# Designing a nanobody against hemerythrin

The target is a hemerythrin from Rhodospirillales, or possibly one domain of it. The site considered here is a mostly helical surface in the latter half of its chain, with a short loop between the helices.

Target sequence: MPLIQWTDDFLIGHTAIDYDHQMLVNITNQVYDMKNAPKVSNAQIGQCMKQLVDYVERHFRREEEIFGATDYPLTDSHKKMHRDLEKVAREIYDLYRREPDLLNFGEVTEFLKRWLLDHILKHDMGYKPYLKG

Starting nanobody: QVQLQESGGGLVQPGGSLRLSCAASGSDLSTLINGWYRQAPGKQRELVAAISLGGKTYYADSVKGRFTISRDNAKNTVYLQMNSLKPEDTAVYYCTALSLREFRRYWGQGTQVTVSS

Structure prediction before any mutation:
């Protein structure tokens, strides 16, 4: 069972955004699966976490360009939310890189799941009506 | 909402000691990953010490053996004991708490530590 099961309920209806959301789900599931794998090193897990954080940052910039070109009224507050999430994600990665034992990895992946689902299903759906050309 | 209040900073001679305190309100520190960061003028903020939910500690190489982080859950307070202080330790020290549940880091306002003759 993957940590996050993708469904069409996640679709925003924009090709680039939907691809990014699917990739974020896939990478998050990869990080979760590595925790349960018997022969995966902390370095390998750290590399996957770096990939996730880097992808999140690129995705948020693409997403902001897309909804920022619309009449979406919450553009500024949504961008601020992205900056706050990026900072926490980067700090968690940095803590893991420096000292993996400071983090309960099961709790980290469960919170990433909750955060990702809540962000997509609650906050990103807010700009969906404004994407109409 | 977690609030953090640092105290104990000040001016001290090289080789001296200071004890920083960070009192928390709004949540139990025992449910958070606690730490101290510092920022010297013109430098990036750096992690100095951290203590996990289970009490495991981390220290930056530059302070290992001289600094000790501890937590008093009854007082909801985190401490940083700083011994054998050097001019290089001069910085603003920030108490932090990381909530994995909220996916959020809280910061104190900072306390100045100056190591100078």
């Amino acid at each position: 069972m993957p940590l996050i099961q993708w469904t069409d309920d996640f679709l925003i209806g924009h090709t680039a955004i939907d691809y990014d959301h699917q990739m974020l789900v896939n990478i998050t599931n990869q990080v979760y699966d590595m925790k349960n794998a018997p022969k995966v090193s902390n370095a390998q897990i750290g590399q996957c976490m770096k990939q996730l954080v880097d992808y999140v940052e690129r995705h948020f910039r693409r997403e902001e360009e897309i909804f920022g070109a619309t009449d979406y009224p919450l553009t500024d507050s949504h961008k601020k939310m992205h900056r706050d999430l990026e900072k926490v994600a980067r700090e968690i990665y940095d803590l893991y890189r420096r000292e993996p034992d400071l983090l309960n990895f099961g709790e980290v992946t469960e919170f990433l799941k909750r955060w990702l689902l809540d962000h997509i299903l609650k906050h990103d759906m807010g700009y969906k009506p404004y994407l109409k050309g | 909402q977690v609030q953090l209040q640092e105290s104990g900073g000040g001016l001290v001679q090289p080789g001296g000691s200071l004890r920083l305190s960070c009192a928390a309100s709004g949540s139990d520190l025992s449910t958070l990953i606690n730490g101290w960061y510092r920022q010297a003028p013109g430098k990036q903020r750096e992690l100095v010490a951290a203590i996990s939910l289970g009490g495991k500690t981390y220290y930056a190489d530059s302070v290992k053996g001289r600094f000790t982080i501890s937590r008093d859950n009854a007082k909801n307070t985190v401490y940083l004991q700083m011994n054998s202080l050097k001019p290089e330790d001069t910085a603003v020290y920030y108490c932090t708490a990381l909530s994995l549940r909220e996916f959020r880091r809280y910061w104190g306002q900072g306390t100045q530590v100056t190591v100078s003759s």

Residues are numbered sequentially along each chain, without an antibody numbering scheme. All structures and binding changes here come from computer predictions, and none is measured. The starting nanobody, which has no reliably predicted placement on the target, is the first running best.

## Glutamate in place of Phe103

What does glutamate in place of the binder's Phe103 do? This residue lies in CDR3, the third binding loop, and has no dependable contacts yet.

The calculation disfavors the change, so it is dropped. The nanobody still has no settled position, leaving no contacts to explain the result.

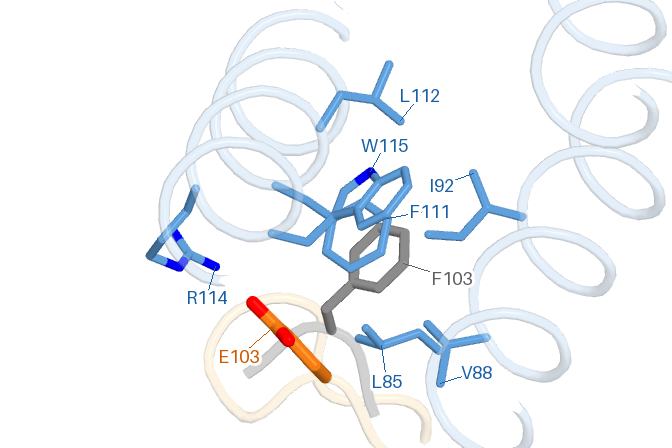
Glutamate in place of binder Phe103 near target Phe111, Arg114 and Trp115, with the old side chain gray, the new one orange and target residues blue. Here and below, any dashes link polar atoms that lie close in one sampled model; a bond that most other predictions lack is treated as absent in the text.

## Tyrosine in place of Arg105

How does the starting design fare with tyrosine in place of Arg105, another CDR3 residue without established contacts?

Predicted binding is greatly improved, and this becomes the running best. The nanobody now docks convincingly, with Tyr105 lying against target Lys87, Val88 and Glu91 and hydrogen-bonding to Glu91. Tyrosine probably suits this partly polar patch because its ring covers carbon-rich surface while its hydroxyl can pair with a carboxylate.

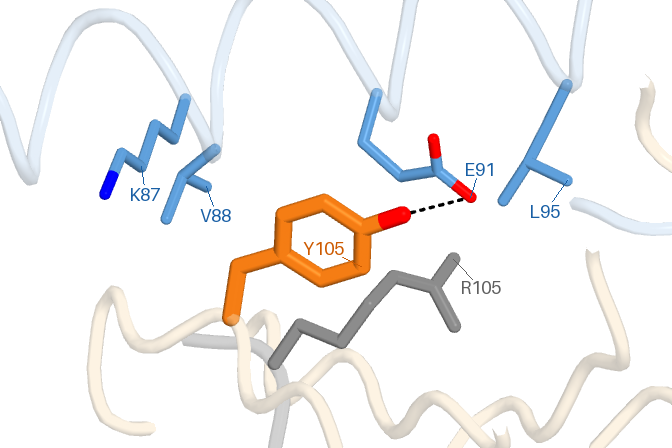
Tyrosine in place of binder Arg105, with target Lys87, Val88 and Glu91.

## Arginine in place of Lys56

In CDR2, the binder's Lys56 rests against target Asp101. What happens with arginine in its place?

The change is expected to hurt and is not kept. Arg56 forms a salt bridge with Asp101, but binder Tyr105 loses contact with target Val88. The new charge pair may bring little gain on an exposed loop, where water competes for both partners.

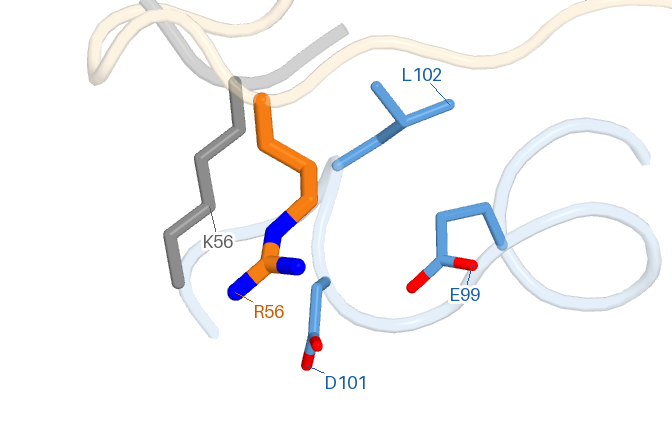
Arginine in place of binder Lys56, with target Glu99, Asp101 and Leu102.

## Phenylalanine in place of Ser52, histidine in place of Tyr105

What follows from phenylalanine in place of Ser52 together with histidine in place of Tyr105? The binder's Ser52, in CDR2, touches target Leu102, while Tyr105 meets target Lys87, Val88 and Glu91.

The calculation strongly disfavors the pair, and the running best stands. The docking becomes uncertain. Phenylalanine may crowd the target's loop, or histidine may fail to replace tyrosine's contacts, but this design cannot separate the two.

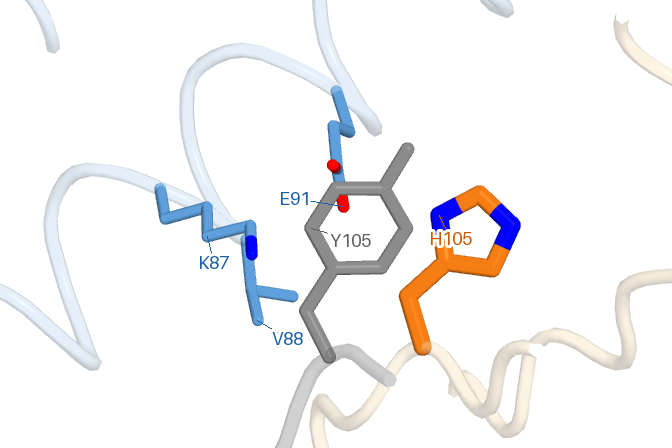
Histidine in place of binder Tyr105, with target Lys87, Val88 and Glu91.

## Proline in place of Arg101

The binder's Arg101, in CDR3, makes a backbone hydrogen bond to target Arg114. What is the effect of proline in its place?

Predicted binding is reduced, so arginine stays. Pro101 only grazes target Glu107, Phe111 and Arg114, and the hydrogen bond is gone. Binder Tyr37 also loses its packing on target Glu91, as does Tyr105 on target Lys87 and Val88. Proline's rigid ring may shift the loop in this design.

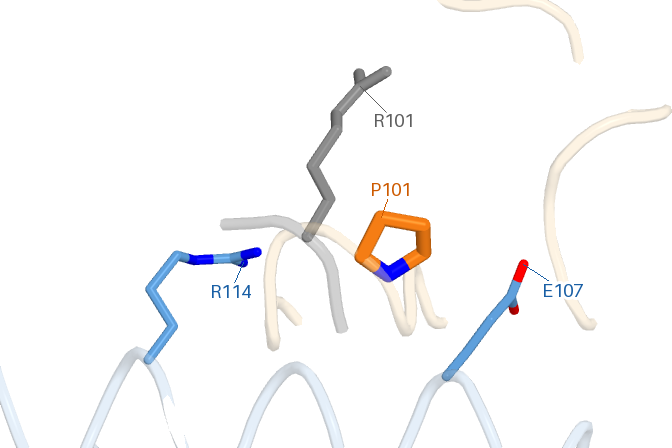
Proline in place of binder Arg101, with target Glu107 and Arg114.

## Serine in place of Leu100

What comes of serine in place of the binder's Leu100, a CDR3 residue nestled against target Ile92, Val108 and Phe111?

This change is disfavored by the calculation and discarded. Ser100 hydrogen-bonds to target Glu107 but gives up the hydrophobic contacts. Binder Phe103 gains target Ala89 and loses Trp115, while binder Tyr37 and Tyr105 lose packing on target Glu91 and Lys87, respectively. A small polar side chain probably leaves the greasy patch poorly covered.

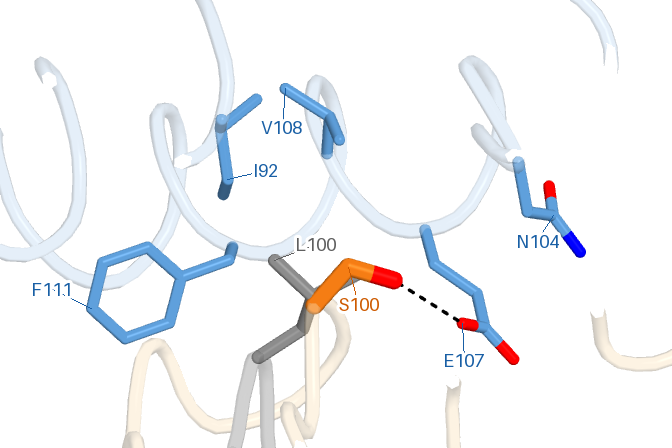
Serine in place of binder Leu100, with target Ile92, Glu107, Val108 and Phe111.

## Phenylalanine in place of Leu53

The binder's Leu53, in CDR2, just brushes target Glu107. How does phenylalanine in its place compare?

Predicted binding is essentially unchanged, and leucine is retained. The ring only skims target Asn104 and Glu107, while binder Tyr37 and Tyr105 lose packing on target Glu91 and Val88, respectively. This polar rim seems to offer little to either hydrophobic side chain.

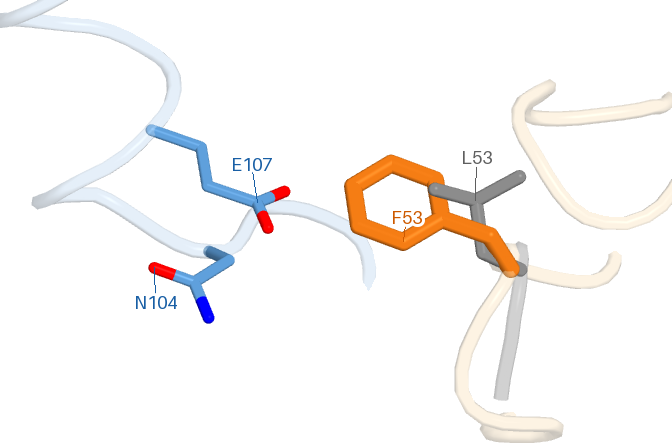
Phenylalanine in place of binder Leu53, with target Asn104 and Glu107.

## Asparagine in place of Ser52

What about asparagine in place of the binder's Ser52, which sits against target Leu102?

The calculation favors it, making this the running best. Asn52 keeps the Leu102 contact and adds hydrogen bonds to the backbone of target Asp101 and Leu102. Loops often leave backbone groups unpaired, and asparagine's amide likely reaches them where the shorter serine cannot.

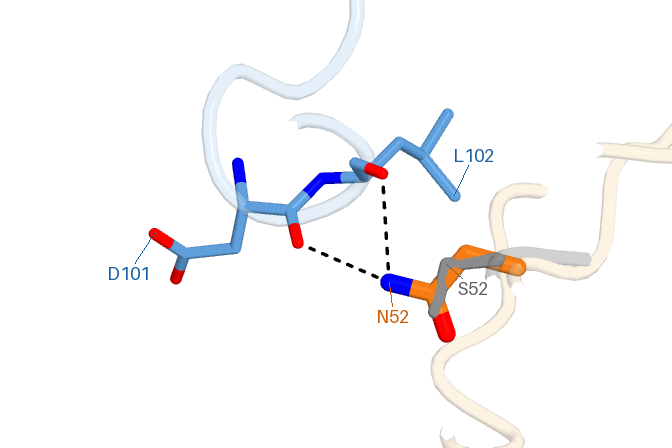
Asparagine in place of binder Ser52, with target Asp101 and Leu102.

## Leucine in place of Ala50, histidine in place of Phe103

The binder's Ala50, in CDR2, touches target Leu102, and its Phe103 lies against target Phe111, Leu112 and Trp115. What happens with leucine in place of Ala50 and histidine in place of Phe103?

Predicted binding is sharply reduced, and neither change is kept. The nanobody no longer has a dependable placement. Leucine may be too bulky here, or histidine may suit the aromatic surface poorly; either or both could be responsible.

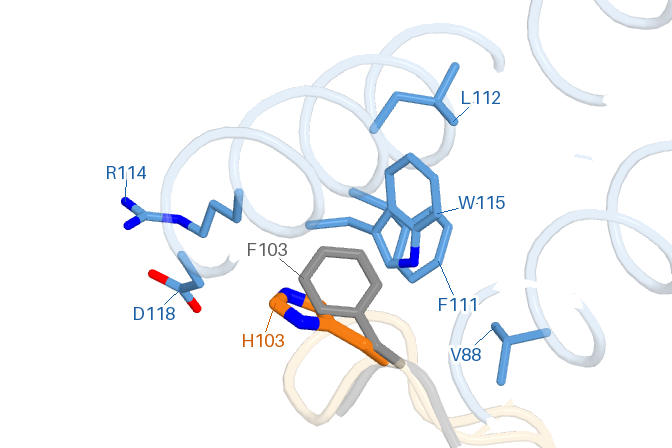
Histidine in place of binder Phe103, with target Phe111, Leu112 and Trp115.

## Isoleucine in place of Leu100, glutamate in place of Phe103

How does isoleucine in place of Leu100 combine with glutamate in place of Phe103? The binder's Leu100 contacts target Ile92, Val108 and Phe111, and its Phe103 contacts target Phe111, Leu112 and Trp115.

Together they are expected to help, and both enter the running best. Ile100 keeps the hydrophobic contacts and also reaches target Glu107. Glu103 gives up Leu112 and Trp115 but still touches Phe111 and forms a salt bridge with target Arg114. Binder Arg101 loses target Phe111, and Tyr105 loses target Val88.

Preserved packing plus a charge pair could explain the gain, though neither change can be credited alone. Glutamate here was disfavored in the undocked starting design, so its value may depend on the rest of the binder.

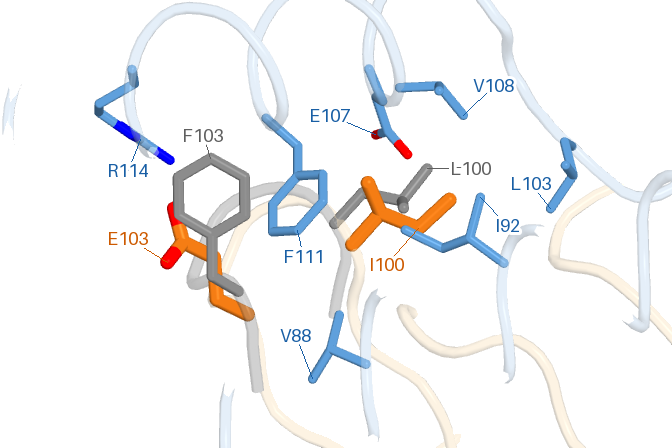
Isoleucine in place of binder Leu100 and glutamate in place of binder Phe103, with target Ile92, Val108, Phe111 and Arg114.

## Tyrosine in place of Leu98

The binder's Leu98, in CDR3, rests on target Glu91. What does tyrosine in its place do?

It is expected to hurt badly, so leucine remains. No reliable docking survives. Binder Tyr37 and Tyr105 already gather around Glu91, and there may be no room for another ring.

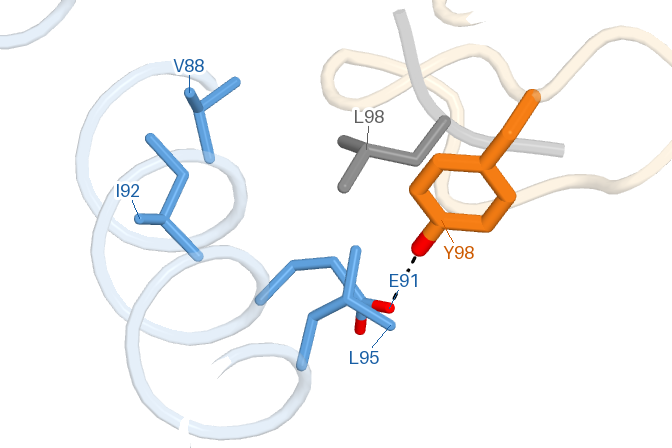
Tyrosine in place of binder Leu98, with target Val88, Glu91, Ile92 and Leu95.

## Alanine in place of Arg104

What is the effect of alanine in place of the binder's Arg104, a CDR3 residue in only glancing contact with target Val88?

The calculation shows no clear preference, and arginine stays. Alanine makes the same faint contact, suggesting that the long charged side chain contributes little.

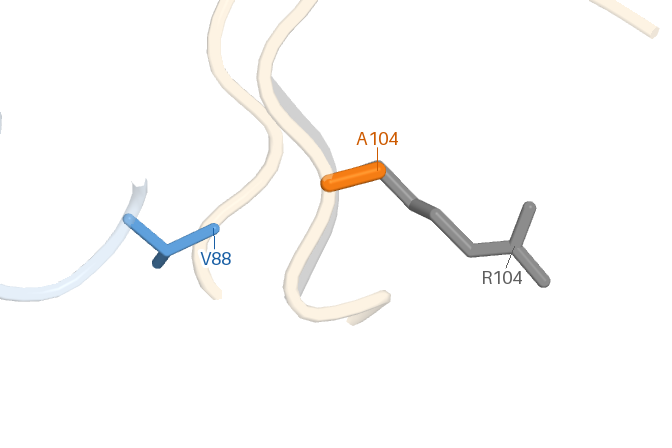
Alanine in place of binder Arg104, with target Val88.

## Serine in place of Asp28, arginine in place of Lys56

The binder's Asp28, in CDR1, has no lasting contact with the target, while Lys56 now touches target Glu99 and Asp101. What follows from serine in place of Asp28 and arginine in place of Lys56?

Predicted binding is about the same, and the running best holds. Ser28 also stays clear of the target. Arg56 forms salt bridges with both acids and touches target Leu102, yet the added contacts bring no evident gain.

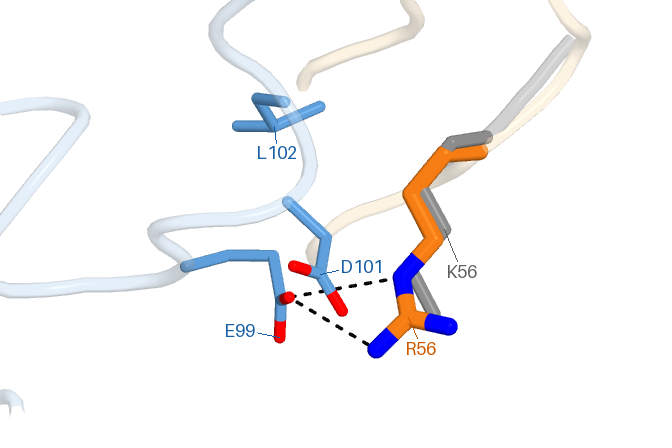
Arginine in place of binder Lys56, with target Glu99, Asp101 and Leu102.

## Aspartate in place of Leu32, proline in place of Arg101

How does the design fare with aspartate in place of Leu32 and proline in place of Arg101? The binder's Leu32, in CDR1, has no regular target partner. Its Arg101 now has a salt bridge with target Glu107, besides the backbone hydrogen bond to target Arg114.

The pair leaves predicted binding roughly unchanged and is not carried forward. Asp32 sits near the like charge of target Glu107. Pro101 trades the salt bridge for packing on Glu107 and this time keeps the backbone bond, which may be why it is tolerated. Binder Glu103 gains packing on target Arg114, while Ala50 and Leu98 lose target Leu102 and Glu91, respectively. The contacts do not fully explain the even result.

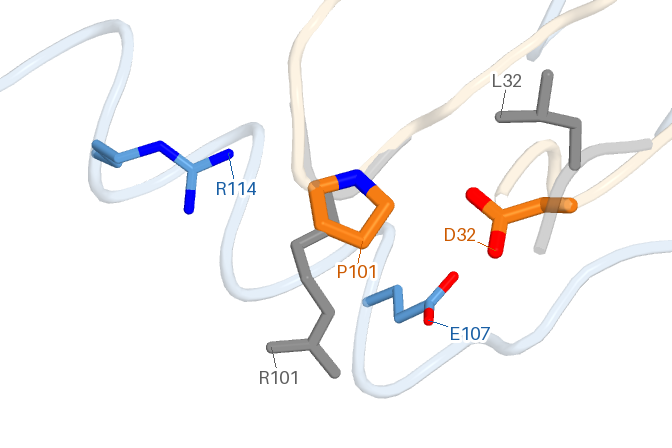
Proline in place of binder Arg101 and aspartate in place of binder Leu32, with target Glu107 and Arg114.

## Arginine in place of Lys56, on its own

With the binder's Lys56 touching target Glu99 and Asp101, what does arginine in its place do alone in the current running best?

It is expected to make little difference, so lysine is kept. Arg56 again forms salt bridges with both acids. These probably repay little more than the cost of displacing water.

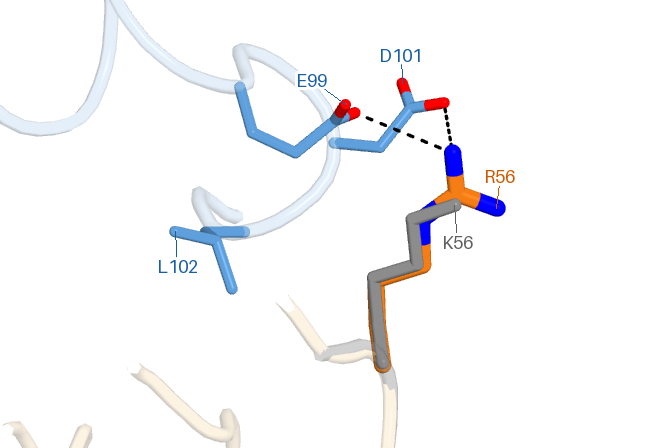
Arginine in place of binder Lys56, with target Glu99, Asp101 and Leu102.

## The best design

The best design carries asparagine in place of Ser52, isoleucine in place of Leu100, glutamate in place of Phe103 and tyrosine in place of Arg105. Its predicted binding is greatly improved over the start, and its interface is modelled with confidence.

Final sequence: QVQLQESGGGLVQPGGSLRLSCAASGSDLSTLINGWYRQAPGKQRELVAAINLGGKTYYADSVKGRFTISRDNAKNTVYLQMNSLKPEDTAVYYCTALSIREERYYWGQGTQVTVSS

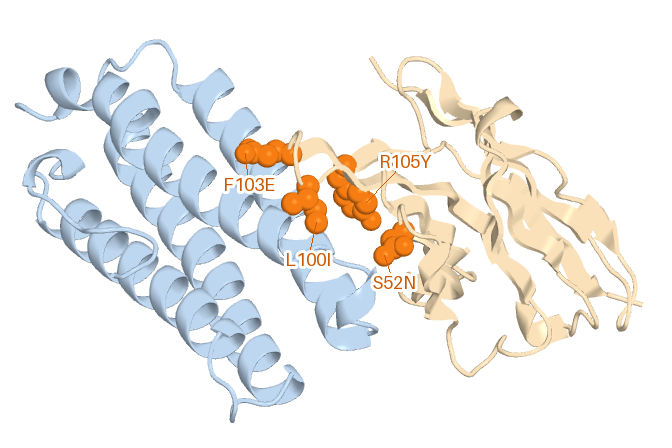
The whole final complex, with the target pale blue, the binder pale orange and side chains that differ from the start as orange spheres.

## What this target wants from a binder

The predictions favor tyrosine at binder position 105, the source of the one large gain, lying against target Lys87 and hydrogen-bonding to Glu91. Binder Leu98 and the framework's Tyr37 also meet Glu91. Position 100 does best with a branched hydrophobic side chain covering target Ile92, Val108 and Phe111. Alongside isoleucine there, glutamate is favored at 103, facing target Arg114, while binder Arg101 pairs with target Glu107 and bonds to Arg114 through its backbone.

At the target's loop, the predictions favor asparagine at binder position 52 to bond with the backbone, with the small Ala50 resting on target Leu102. Binder Ile33, Leu47, Lys56 and Tyr58 complete the interface across target Leu95, Arg98, Glu99 and Asp101.

The predictions argue against tyrosine at binder position 98, serine at 100 and proline at 101 when it costs the backbone bond. Bulky residues at 50 or 52 and histidine at 103 or 105 are suspect, though each appears only in a paired change. The changes tried at 53 and 104 have little predicted effect, and the extra salt bridges from arginine at 56 bring no predicted benefit.